# Shaping a nanobody against a glutaminase helix

The surface this nanobody covers, on the glutaminase (glsA) of Synechocystis sp., is a short stretch of helix and the loops beside it. Exposed leucines sit among charged and amide side chains on the helix, while the loops offer prolines and open backbone.

Target sequence: MGIGVNSDPKVVHHQSIPKPNAMAIANYRAITTKQWQTWVEAARLQALNGKLPQYIPQLSLVDPGNFALDIGDQNGIIYEAGDTDLTFSLMSVVKPFLWLYILHHRGWQWAEQKVGDRPSHLPFNSVEQLEQDGGYPRNTMVNSGAICLAGHIPGATIEQRCENFLTWLNHTAQCQLWLDQELLASVHSLPNPRNLAIAHLLAAKGYVEDATLALETYNQLCCLSGCLKDLFKLGLMLQCPQPPLQPDTTARVKATMAKAGLYEMSEAFFRRTGFICKSGVSGLILACLPAPSPTIFACYSPPLNEEGNPVAPLALLEFLAEFTSRN

Starting nanobody: EVQLVESGGGLVQPGGSLRLSCAASGFTFSSWAMAWYRQAPGKGRELVAAIFHGGSTAYADSVKGRFTISRDNAKNTLYLQMNSLRPEDTAVYYCAMSTRDSSGEWTQYWGQGTLVTVSS

Co-folded model of the target and the binder:
């Protein structure tokens, strides 16, 4: 009676929030080439008013007109646009895959002792949120969670830790990612006092053993780079996991992305659209779309909005969301 | 009301030059990025060049080194200097931009276009 009227999210919704009704029918293969072209034109025009990130010099120098889009499923590409040979860093898009790595190798029971599964209401790099929570990171999509998990990748050196993760990810997703040494040098060229303070607080509270090791491993993971085909294959791994990856493991990663993958707009966007997304400041959105067949949206466009989400990829997802709501 | 009016198109021989202009009105010109697109017969519109808020520029690979986008904020005018023209540059050229309205919704604006024909 009371339980039936007032559902407990922890009991009823172990996998997080309810999905929208748009899940019923979404046929992305029914979208015409002309419609795709019209949406891409509009999205790219909107992106002209975005800004490149200023705090990483290498990213501030990219061509802001760069664009690449793949949408498809395990049966192949539905639509492709732009220059798919462009390369880019994953930046924050690496965070779901770091979470996947830890869950796969350590299991959920170990992992929940190190990082939470709650959304953050303060910025993704907030020292204040971590202080309020006693050093326990809110989730793996914010810097505190990702730095914490990076500190638990096995390896004798920072380089071996990054190589262990990179080799696993490339093998498991069939990607050809690499560590971009020039980008890493650019990351090192500017102080990041927020991330440094986060790493020290994690160590002081016992969530990582070595603050410097955790932070530098995290910095290297963010500089893993690839092309659009790699991003698409990463999405395919989340949507269509193959042994030894367990479907429950990828489901947990997607649940966290739904809560926290688009900064402040994450939960509202997921409730409205059913799209499970992760953005990155290099200009990426990777999204898992609801459909009769598990569908991947992978898009690169460098200009960002004020929240730090890429303008053109987000505009395309809004067009797709409107299309699916009219079914 | 936002208006974008292109001019400067015409017939030119291969290797020649043209300068396109776009007179803009109805918005704060200096606050928004602007672009040139082109559409050849039977093809979709493609980005040619863009000038972003803050002055950085972008070019399609096919025009890099030959075309230069610029703006004059005092005259509310966008320009495209086209040098070393080739027959494949034949298209209708459009001035374009997007703004946000008072409700936060994006609206895109296009000029009527100006025809450039490169033929010997």
């Amino acid at each position: 009676m009371g339980i039936g009227v007032n559902s407990d999210p922890k009991v009823v919704h172990h996998q997080s929030i309810p999905k929208p009704n748009a899940m019923a029918i979404a046929n992305y293969r029914a979208i015409t080439t002309k419609q795709w072209q019209t949406w891409v034109e509009a999205a790219r025009l909107q992106a002209l008013n975005g800004k490149l990130p200023q705090y990483i010099p290498q990213l501030s120098l990219v061509d802001p007109g760069n664009f690449a889009l793949d949408i498809g499923d395990q049966n192949g590409i539905i639509y492709e646009a732009g220059d798919t040979d462009l390369t880019f860093s994953l930046m924050s898009v690496v965070k779901p895959f770091l979470w996947l790595y830890i869950l796969h190798h350590r299991g959920w029971q170990w992992a929940e002792q190190k990082v939470g599964d709650r959304p953050s209401h303060l910025p993704f790099n907030s020292v204040e949120q971590l202080e309020q929570d006693g050093g326990y990171p809110r989730n793996t999509m914010v810097n505190s969670g990702a730095i914490c998990l990076a500190g638990h990748i096995p390896g004798a050196t920072i380089e071996q830790r990054c190589e262990n993760f990179l080799t696993w990810l490339n093998h498991t997703a069939q990607c050809q990612l690499w560590l971009d040494q020039e980008l890493l040098a650019s990351v090192h060229s500017l102080p990041n006092p927020r991330n440094l303070a986060i790493a020290h607080l994690l160590a002081a509270k016992g969530y990582v053993e070595d603050a410097t090791l955790a932070l530098e491993t995290y910095n290297q993971l963010c500089c893993l780079s690839g092309c659009l085909k790699d991003l698409f294959k990463l999405g395919l791994m989340l949507q269509c996991p193959q042994p030894p990856l367990q479907p429950d493991t990828t489901a947990r990663v997607k649940a966290t992305m739904a809560k926290a993958g688009l900064y402040e707009m994450s939960e509202a966007f997921f409730r409205r659209t059913g799209f499970i997304c992760k953005s990155g400041v290099s200009g990426l959105i990777l999204a898992c779309l609801p459909a009769p067949s598990p569908t991947i949206f992978a898009c690169y466009s460098p200009p960002l909005n004020e929240e730090g989400n890429p303008v053109a990829p987000l505009a395309l997802l809004e067009f797709l969301a409107e299309f699916t709501s009219r079914n | 009301e936002v208006q974008l009016v292109e001019s400067g198109g015409g017939l030119v021989q291969p290797g020649g030059s043209l300068r396109l202009s776009c007179a803009a009105s109805g918005f704060t010109f200096s606050s928004w990025a602007m672009a040139w697109y082109r559409q050849a017969p039977g093809k979709g519109r493609e980005l040619v060049a863009a000038i972003f808020h803050g002055g950085s520029t972008a070019y399609a690979d096919s025009v890099k080194g030959r075309f230069t986008i610029s703006r004059d904020n005092a005259k509310n005018t966008l320009y495209l200097q086209m040098n070393s023209l080739r027959p494949e540059d034949t298209a209708v050229y459009y001035c374009a931009m997007s703004t946000r309205d008072s409700s936060g919704e994006w609206t895109q604006y296009w000029g009527q276009g100006t025809l450039v024909t490169v033929s010997s």

The helical stretch runs from Glu41 to Asn49 of the target, and the loops contribute Lys51, Asp63, Pro64, Gly65 and Pro303. Residues are numbered sequentially along each chain, without an antibody numbering scheme. All structures and outcomes here were computed by a prediction model rather than measured, and real binding may differ.

Each step mutated the best design so far, beginning with a nanobody that could not be placed reliably on the target.

## Step 1: F52E

F52E, in the nanobody's CDR2 loop, gave a poorer predicted binder than the start. It exchanged an aromatic ring for a flexible, negatively charged side chain. Neither version had a dependable position on the target, so contacts could not explain the difference. The starting design was kept.

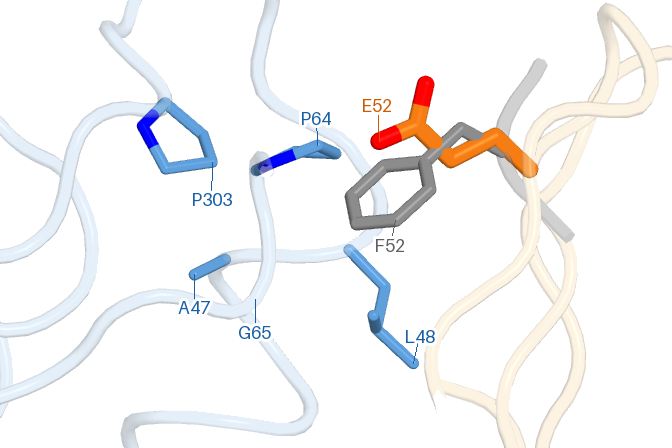
F52E with the old side chain in gray, the new one in orange, and target residues Ala47, Leu48, Pro64, Gly65 and Pro303 in blue. Throughout, dashed lines are the polar contacts of just the one model drawn; the discussion ignores those that don't recur across predictions.

## Step 2: F52W

With F52W at the same position, the design came out behind the start in the prediction. Tryptophan preserved the aromatic character but added the bulk of a second ring. The placement remained uncertain, leaving no contacts to interpret, although aromatic character alone seemed insufficient. Phe52 stayed.

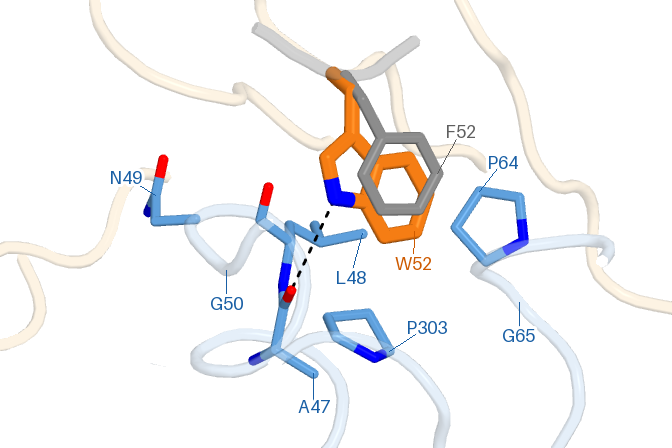
F52W shown with the target's Ala47 to Gly50, Pro64, Gly65 and Pro303.

## Step 3: F52Y

The modelled interface improved with F52Y. Where the phenylalanine version had no settled position, the nanobody's Tyr52 now rested against the target's Leu48 and Pro64 and hydrogen-bonded to the backbone of its Gly65.

Tyrosine differs from phenylalanine only by a hydroxyl. A reasonable inference is that the ring suited the nonpolar surface between helix and loop, while the hydroxyl anchored it to the backbone. Glutamate lacks the ring, and tryptophan has a different shape with no polar tip in that place. F52Y became the best design so far.

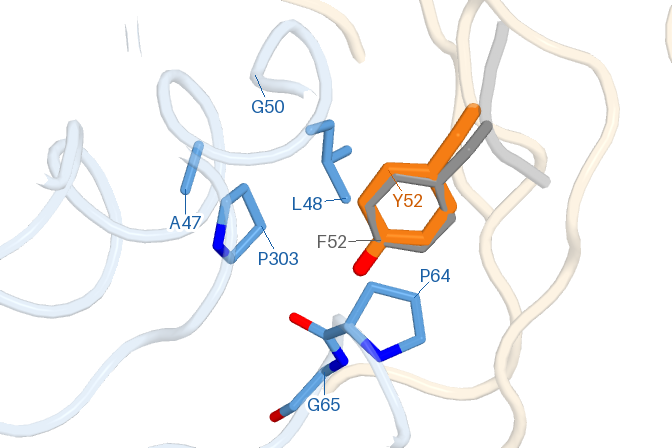
F52Y shown with target residues Ala47, Leu48, Gly50, Pro64, Gly65 and Pro303.

## Step 4: Y52H

Y52H made a far poorer predicted binder. Tyr52 had reached the target's Leu48, Pro64 and Gly65, but with histidine the nanobody no longer docked convincingly. Histidine is also aromatic and can form hydrogen bonds, yet it is shorter and more polar, so it probably could not cover the same surface and still reach the loop backbone. Tyr52 was retained.

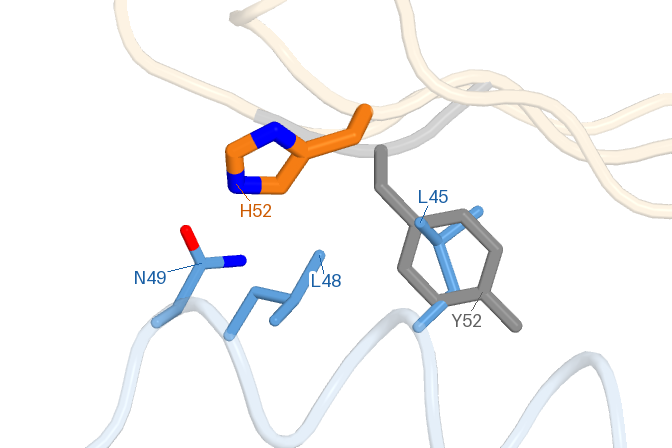
Y52H with the old binder laid onto the new pose, alongside target residues Leu45, Leu48 and Asn49.

## Step 5: A35D

After A35D, at the end of CDR1, the modelled interface deteriorated sharply. The nanobody's Ala35 had only grazed the target's Leu48, and the aspartate variant had no trustworthy placement. A charged group beside a leucine may have to shed water without gaining a partner, which could account for the loss, as could the extra bulk. The mutation was dropped.

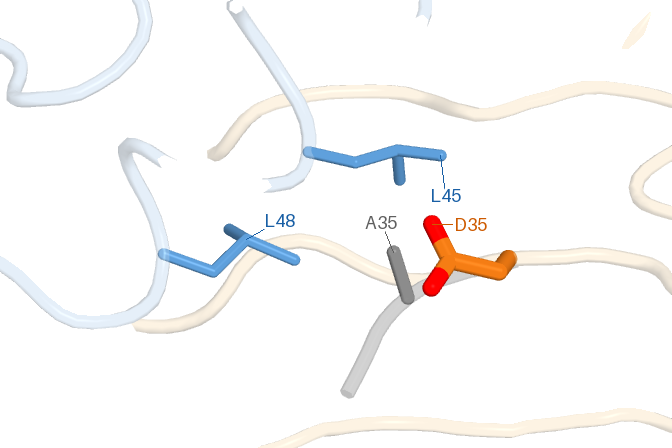
A35D shown with the target's Leu45 and Leu48.

## Step 6: A50G

A50G, at the start of CDR2, came out far behind in the prediction. The methyl group of the nanobody's Ala50 had pressed against the target's Leu48, and without it the arrangement of the complex became uncertain. Glycine may have left a gap beside the leucine or loosened the strand leading to Tyr52. Ala50 stayed.

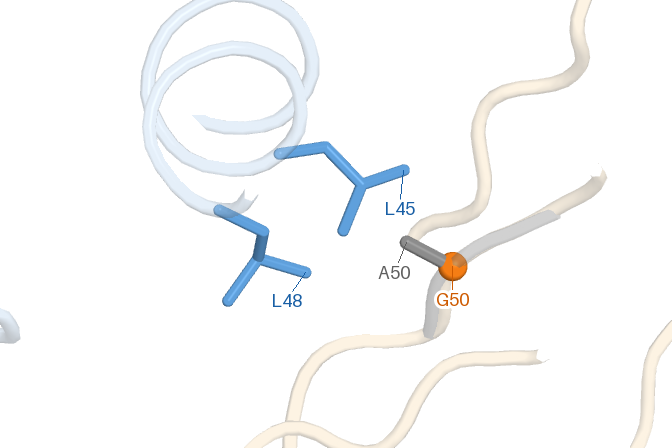
A50G with the old binder superimposed on the new pose, showing target residues Leu45 and Leu48.

## Step 7: A35S

The design carrying A35S was a much poorer predicted binder. In place of Ala35's light touch on the target's Leu48, there was again no reliable pose. Serine is uncharged and only a little larger than alanine, so charge could not be the whole story at this position. Together, the serine and aspartate results suggested a preference for a small, nonpolar side chain. The best design so far still carried F52Y alone.

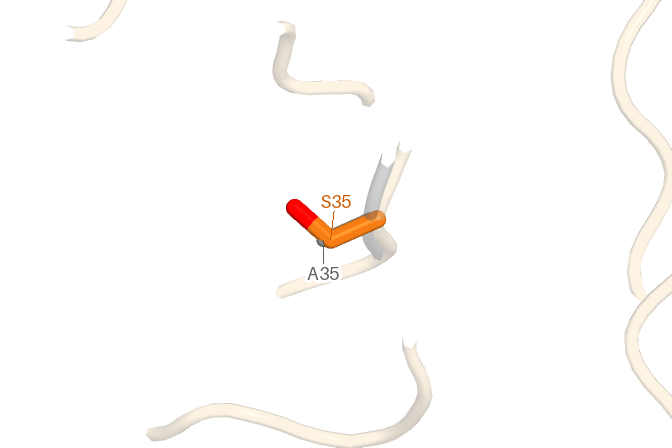
A35S with the old binder laid onto the new pose and no target residue near enough to draw.

## Step 8: H53T

H53T, in CDR2, came out ahead in the prediction. The nanobody's His53 had brushed the target's Leu48 and Lys51, whereas Thr53 lightly met its Asn49. Elsewhere, the nanobody's Trp106 stopped packing against Asn49.

These contacts did not clearly explain the gain. A compact threonine may simply have been easier to accommodate at the end of the helix than a histidine ring. H53T was carried forward with F52Y.

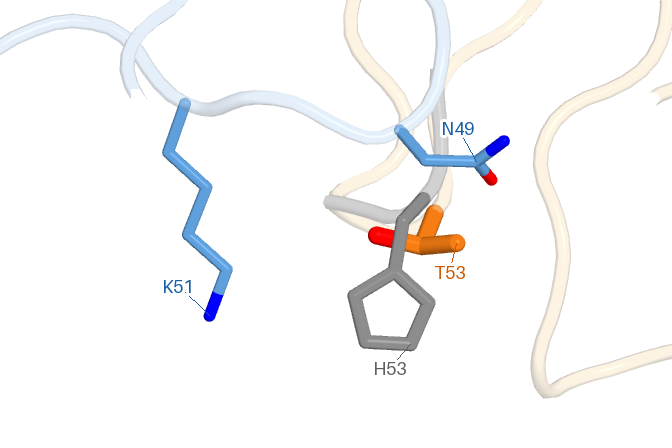
H53T shown with the target's Asn49 and Lys51.

## Step 9: S98W+W106S

The modelled interface deteriorated greatly with the CDR3 pair S98W+W106S. The nanobody's Ser98 had lain against the target's Leu45 and Gln46, with a backbone hydrogen bond to Asn49. Its Trp106 had both packed against Gln46 and hydrogen-bonded to it. After the swap, no pose was dependable.

Tryptophan may have crowded position 98, or serine may have left too little surface at 106, but their effects could not be separated. Neither was kept.

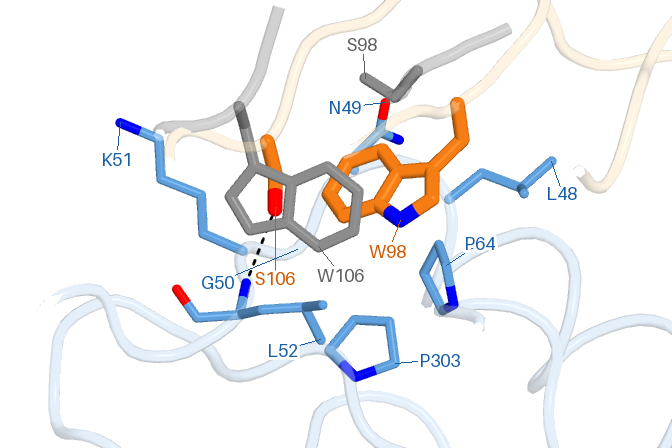
S98W+W106S with the old binder overlaid on the new pose, showing the target's Leu48 to Leu52, Pro64 and Pro303.

## Step 10: A33S+A96M

A33S+A96M produced a far poorer predicted binder. In CDR1, Ala33 had sat against the target's Leu48 and Asn49, hydrogen-bonding to the latter through its backbone. In CDR3, Ala96 had contacted the target's Leu45. The double mutant could not be positioned with confidence.

Both mutations enlarged small residues facing the helix, so crowding was a plausible cause, though neither could be blamed individually. Both were discarded.

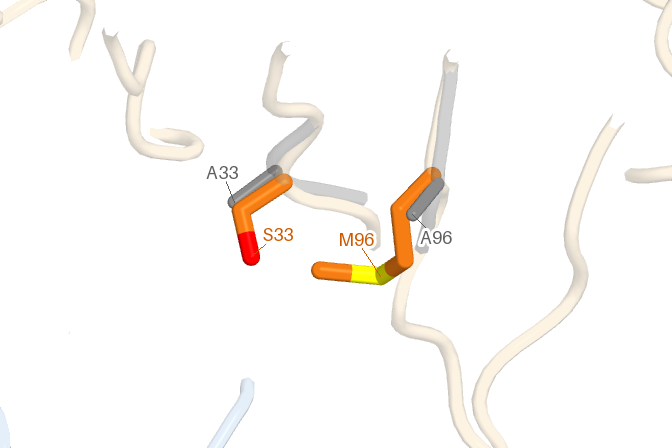
A33S+A96M with the old binder laid onto the new pose, where no target residue is close enough to appear.

## Step 11: A33G+A58S

With A33G+A58S, the design came out far ahead in the prediction. Gly33 in CDR1 gave up alanine's packing against the target's Leu48 and Asn49 but preserved the backbone hydrogen bond to Asn49. In CDR2, Ala58 had rested on the target's Pro64, while Ser58 only skimmed Asp63, Pro64 and Gly65.

Contacts also shifted elsewhere. The nanobody's Ala35, Tyr37 and Tyr52 gained packing against the target's Leu48, Glu41 and Ala47, respectively. Its Arg45 lost packing against Glu41, as did its Ala50 against Leu48.

This pattern suggested that the nanobody had settled differently on the helix. Removing a methyl at 33 may have made room, and serine may have suited the partly polar loop, but neither mutation was tested alone. Both joined the best design so far.

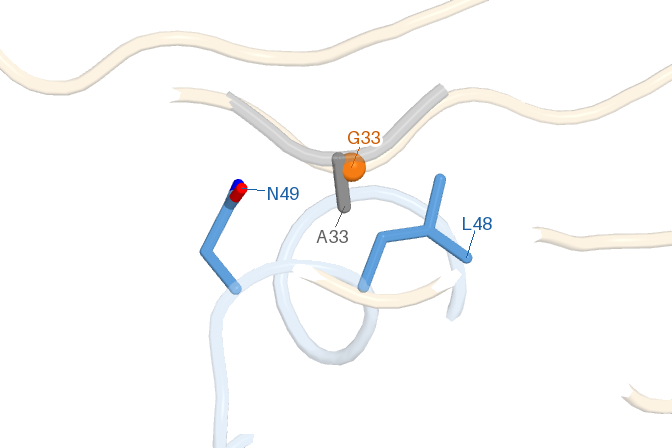
A33G shown with target residues Leu48 and Asn49.

## Step 12: Y52I+W106L

Y52I+W106L, spanning CDR2 and CDR3, fell far behind in the prediction. By then the nanobody's Tyr52 had been contacting the target's Ala47, Leu48, Pro64 and Pro303 and hydrogen-bonding to the backbone of Pro64 and Gly65. Its Trp106 had covered the target's Gln46 and Asn49, with a hydrogen bond to Gln46.

The variant had no convincing placement. Isoleucine and leucine are hydrophobic but offer neither flat rings nor side-chain hydrogen bonds, and the loss at either position could have been responsible. Both aromatic residues stayed.

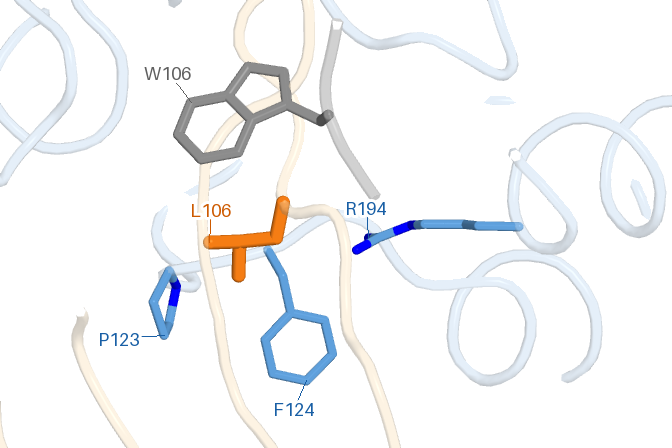
W106L with the old binder superimposed on the new pose, alongside the target's Pro123, Phe124 and Arg194.

## Step 13: G33F

G33F caused the modelled interface to deteriorate severely. The backbone of the nanobody's Gly33 had hydrogen-bonded to the target's Asn49, whereas phenylalanine left the docking uncertain. A large ring probably could not fit where CDR1 approached the helix so closely. That reading agreed with the other variants here, since only designs with alanine or glycine had reliable poses. Gly33 was retained.

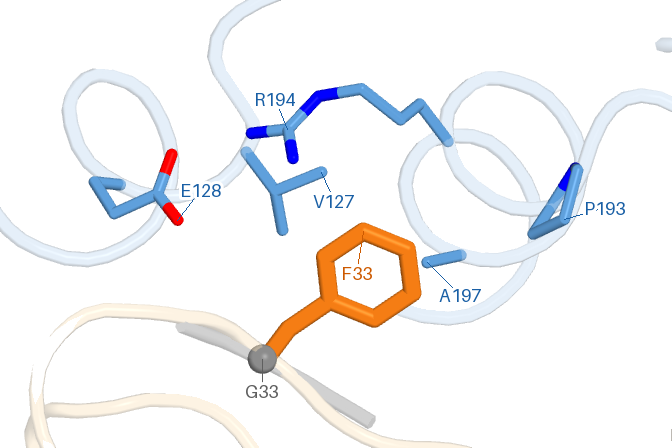
G33F with the old binder laid onto the new pose, showing target residues Val127, Glu128, Pro193, Arg194 and Ala197.

## Step 14: M97L

M97L, in CDR3, came out about level in the prediction. Methionine and leucine each made only glancing contact with the target's Leu45, which may be why the exchange was tolerated.

Elsewhere, the nanobody's Thr107 gained packing against the target's His14, while its Ala35 lost packing against Leu48. Its Glu1 and Asp61 also came near like charges on the target, Asp8 and Asp83 respectively. These shifts brought no clear net benefit, and Met97 stayed.

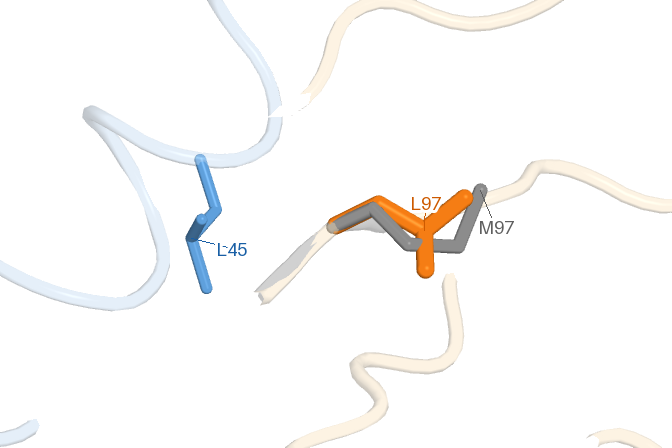
M97L with the old binder overlaid on the new pose, shown with the target's Leu45.

## The resulting design

The best design overall was the one from step 11, carrying A33G+F52Y+H53T+A58S. It was a far better predicted binder than the start, with a confidently modelled interface.

Final sequence: EVQLVESGGGLVQPGGSLRLSCAASGFTFSSWGMAWYRQAPGKGRELVAAIYTGGSTSYADSVKGRFTISRDNAKNTLYLQMNSLRPEDTAVYYCAMSTRDSSGEWTQYWGQGTLVTVSS

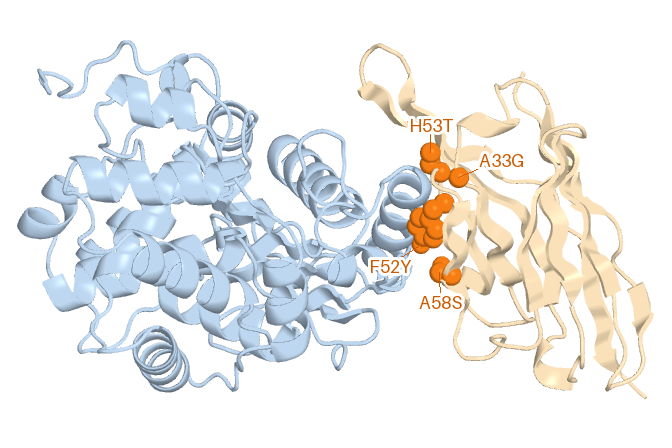
The whole final complex, with the target in pale blue, the nanobody in pale orange and side chains that differ from the start as orange spheres.

## What this target wants from a binder

The predictions favored tyrosine at binder position 52, with its ring against the target's Ala47, Leu48, Pro64 and Pro303 and hydrogen bonds to the loop backbone. Phenylalanine, tryptophan, histidine and glutamate all fared worse. At 53 they preferred threonine to histidine, and in the final model Thr53 hydrogen-bonded to the target's Asn49 and the backbone of Leu48.

Close to the helix, the favored binder residues were small: glycine at 33, alanine at 35, 50 and 96, and serine at 98. Gly33 and Ser98 both held the target's Asn49 through their backbones. The case for Ala96 and Ser98 rested on paired mutations, as did the benefit of Gly33 and Ser58 over alanine.

Larger binder residues surrounded this center, though none was tested alone. Trp32 and Trp106 covered the target's Asn49, with Trp106 also engaging Gln46. Tyr37 and Trp110 lay against the target's Glu41 and Leu45, and Gln108 joined them on Leu45. The binder's Arg45 and Lys64 formed salt bridges with the target's Glu41 and Asp63, respectively.

The predictions argued against polar side chains at binder position 35, glycine at 50 and bulk at 33, and both pairs that removed Trp106 did badly. Overall, they favored a low, close-fitting surface against the helix, bordered by aromatic side chains that can both pack and hydrogen-bond.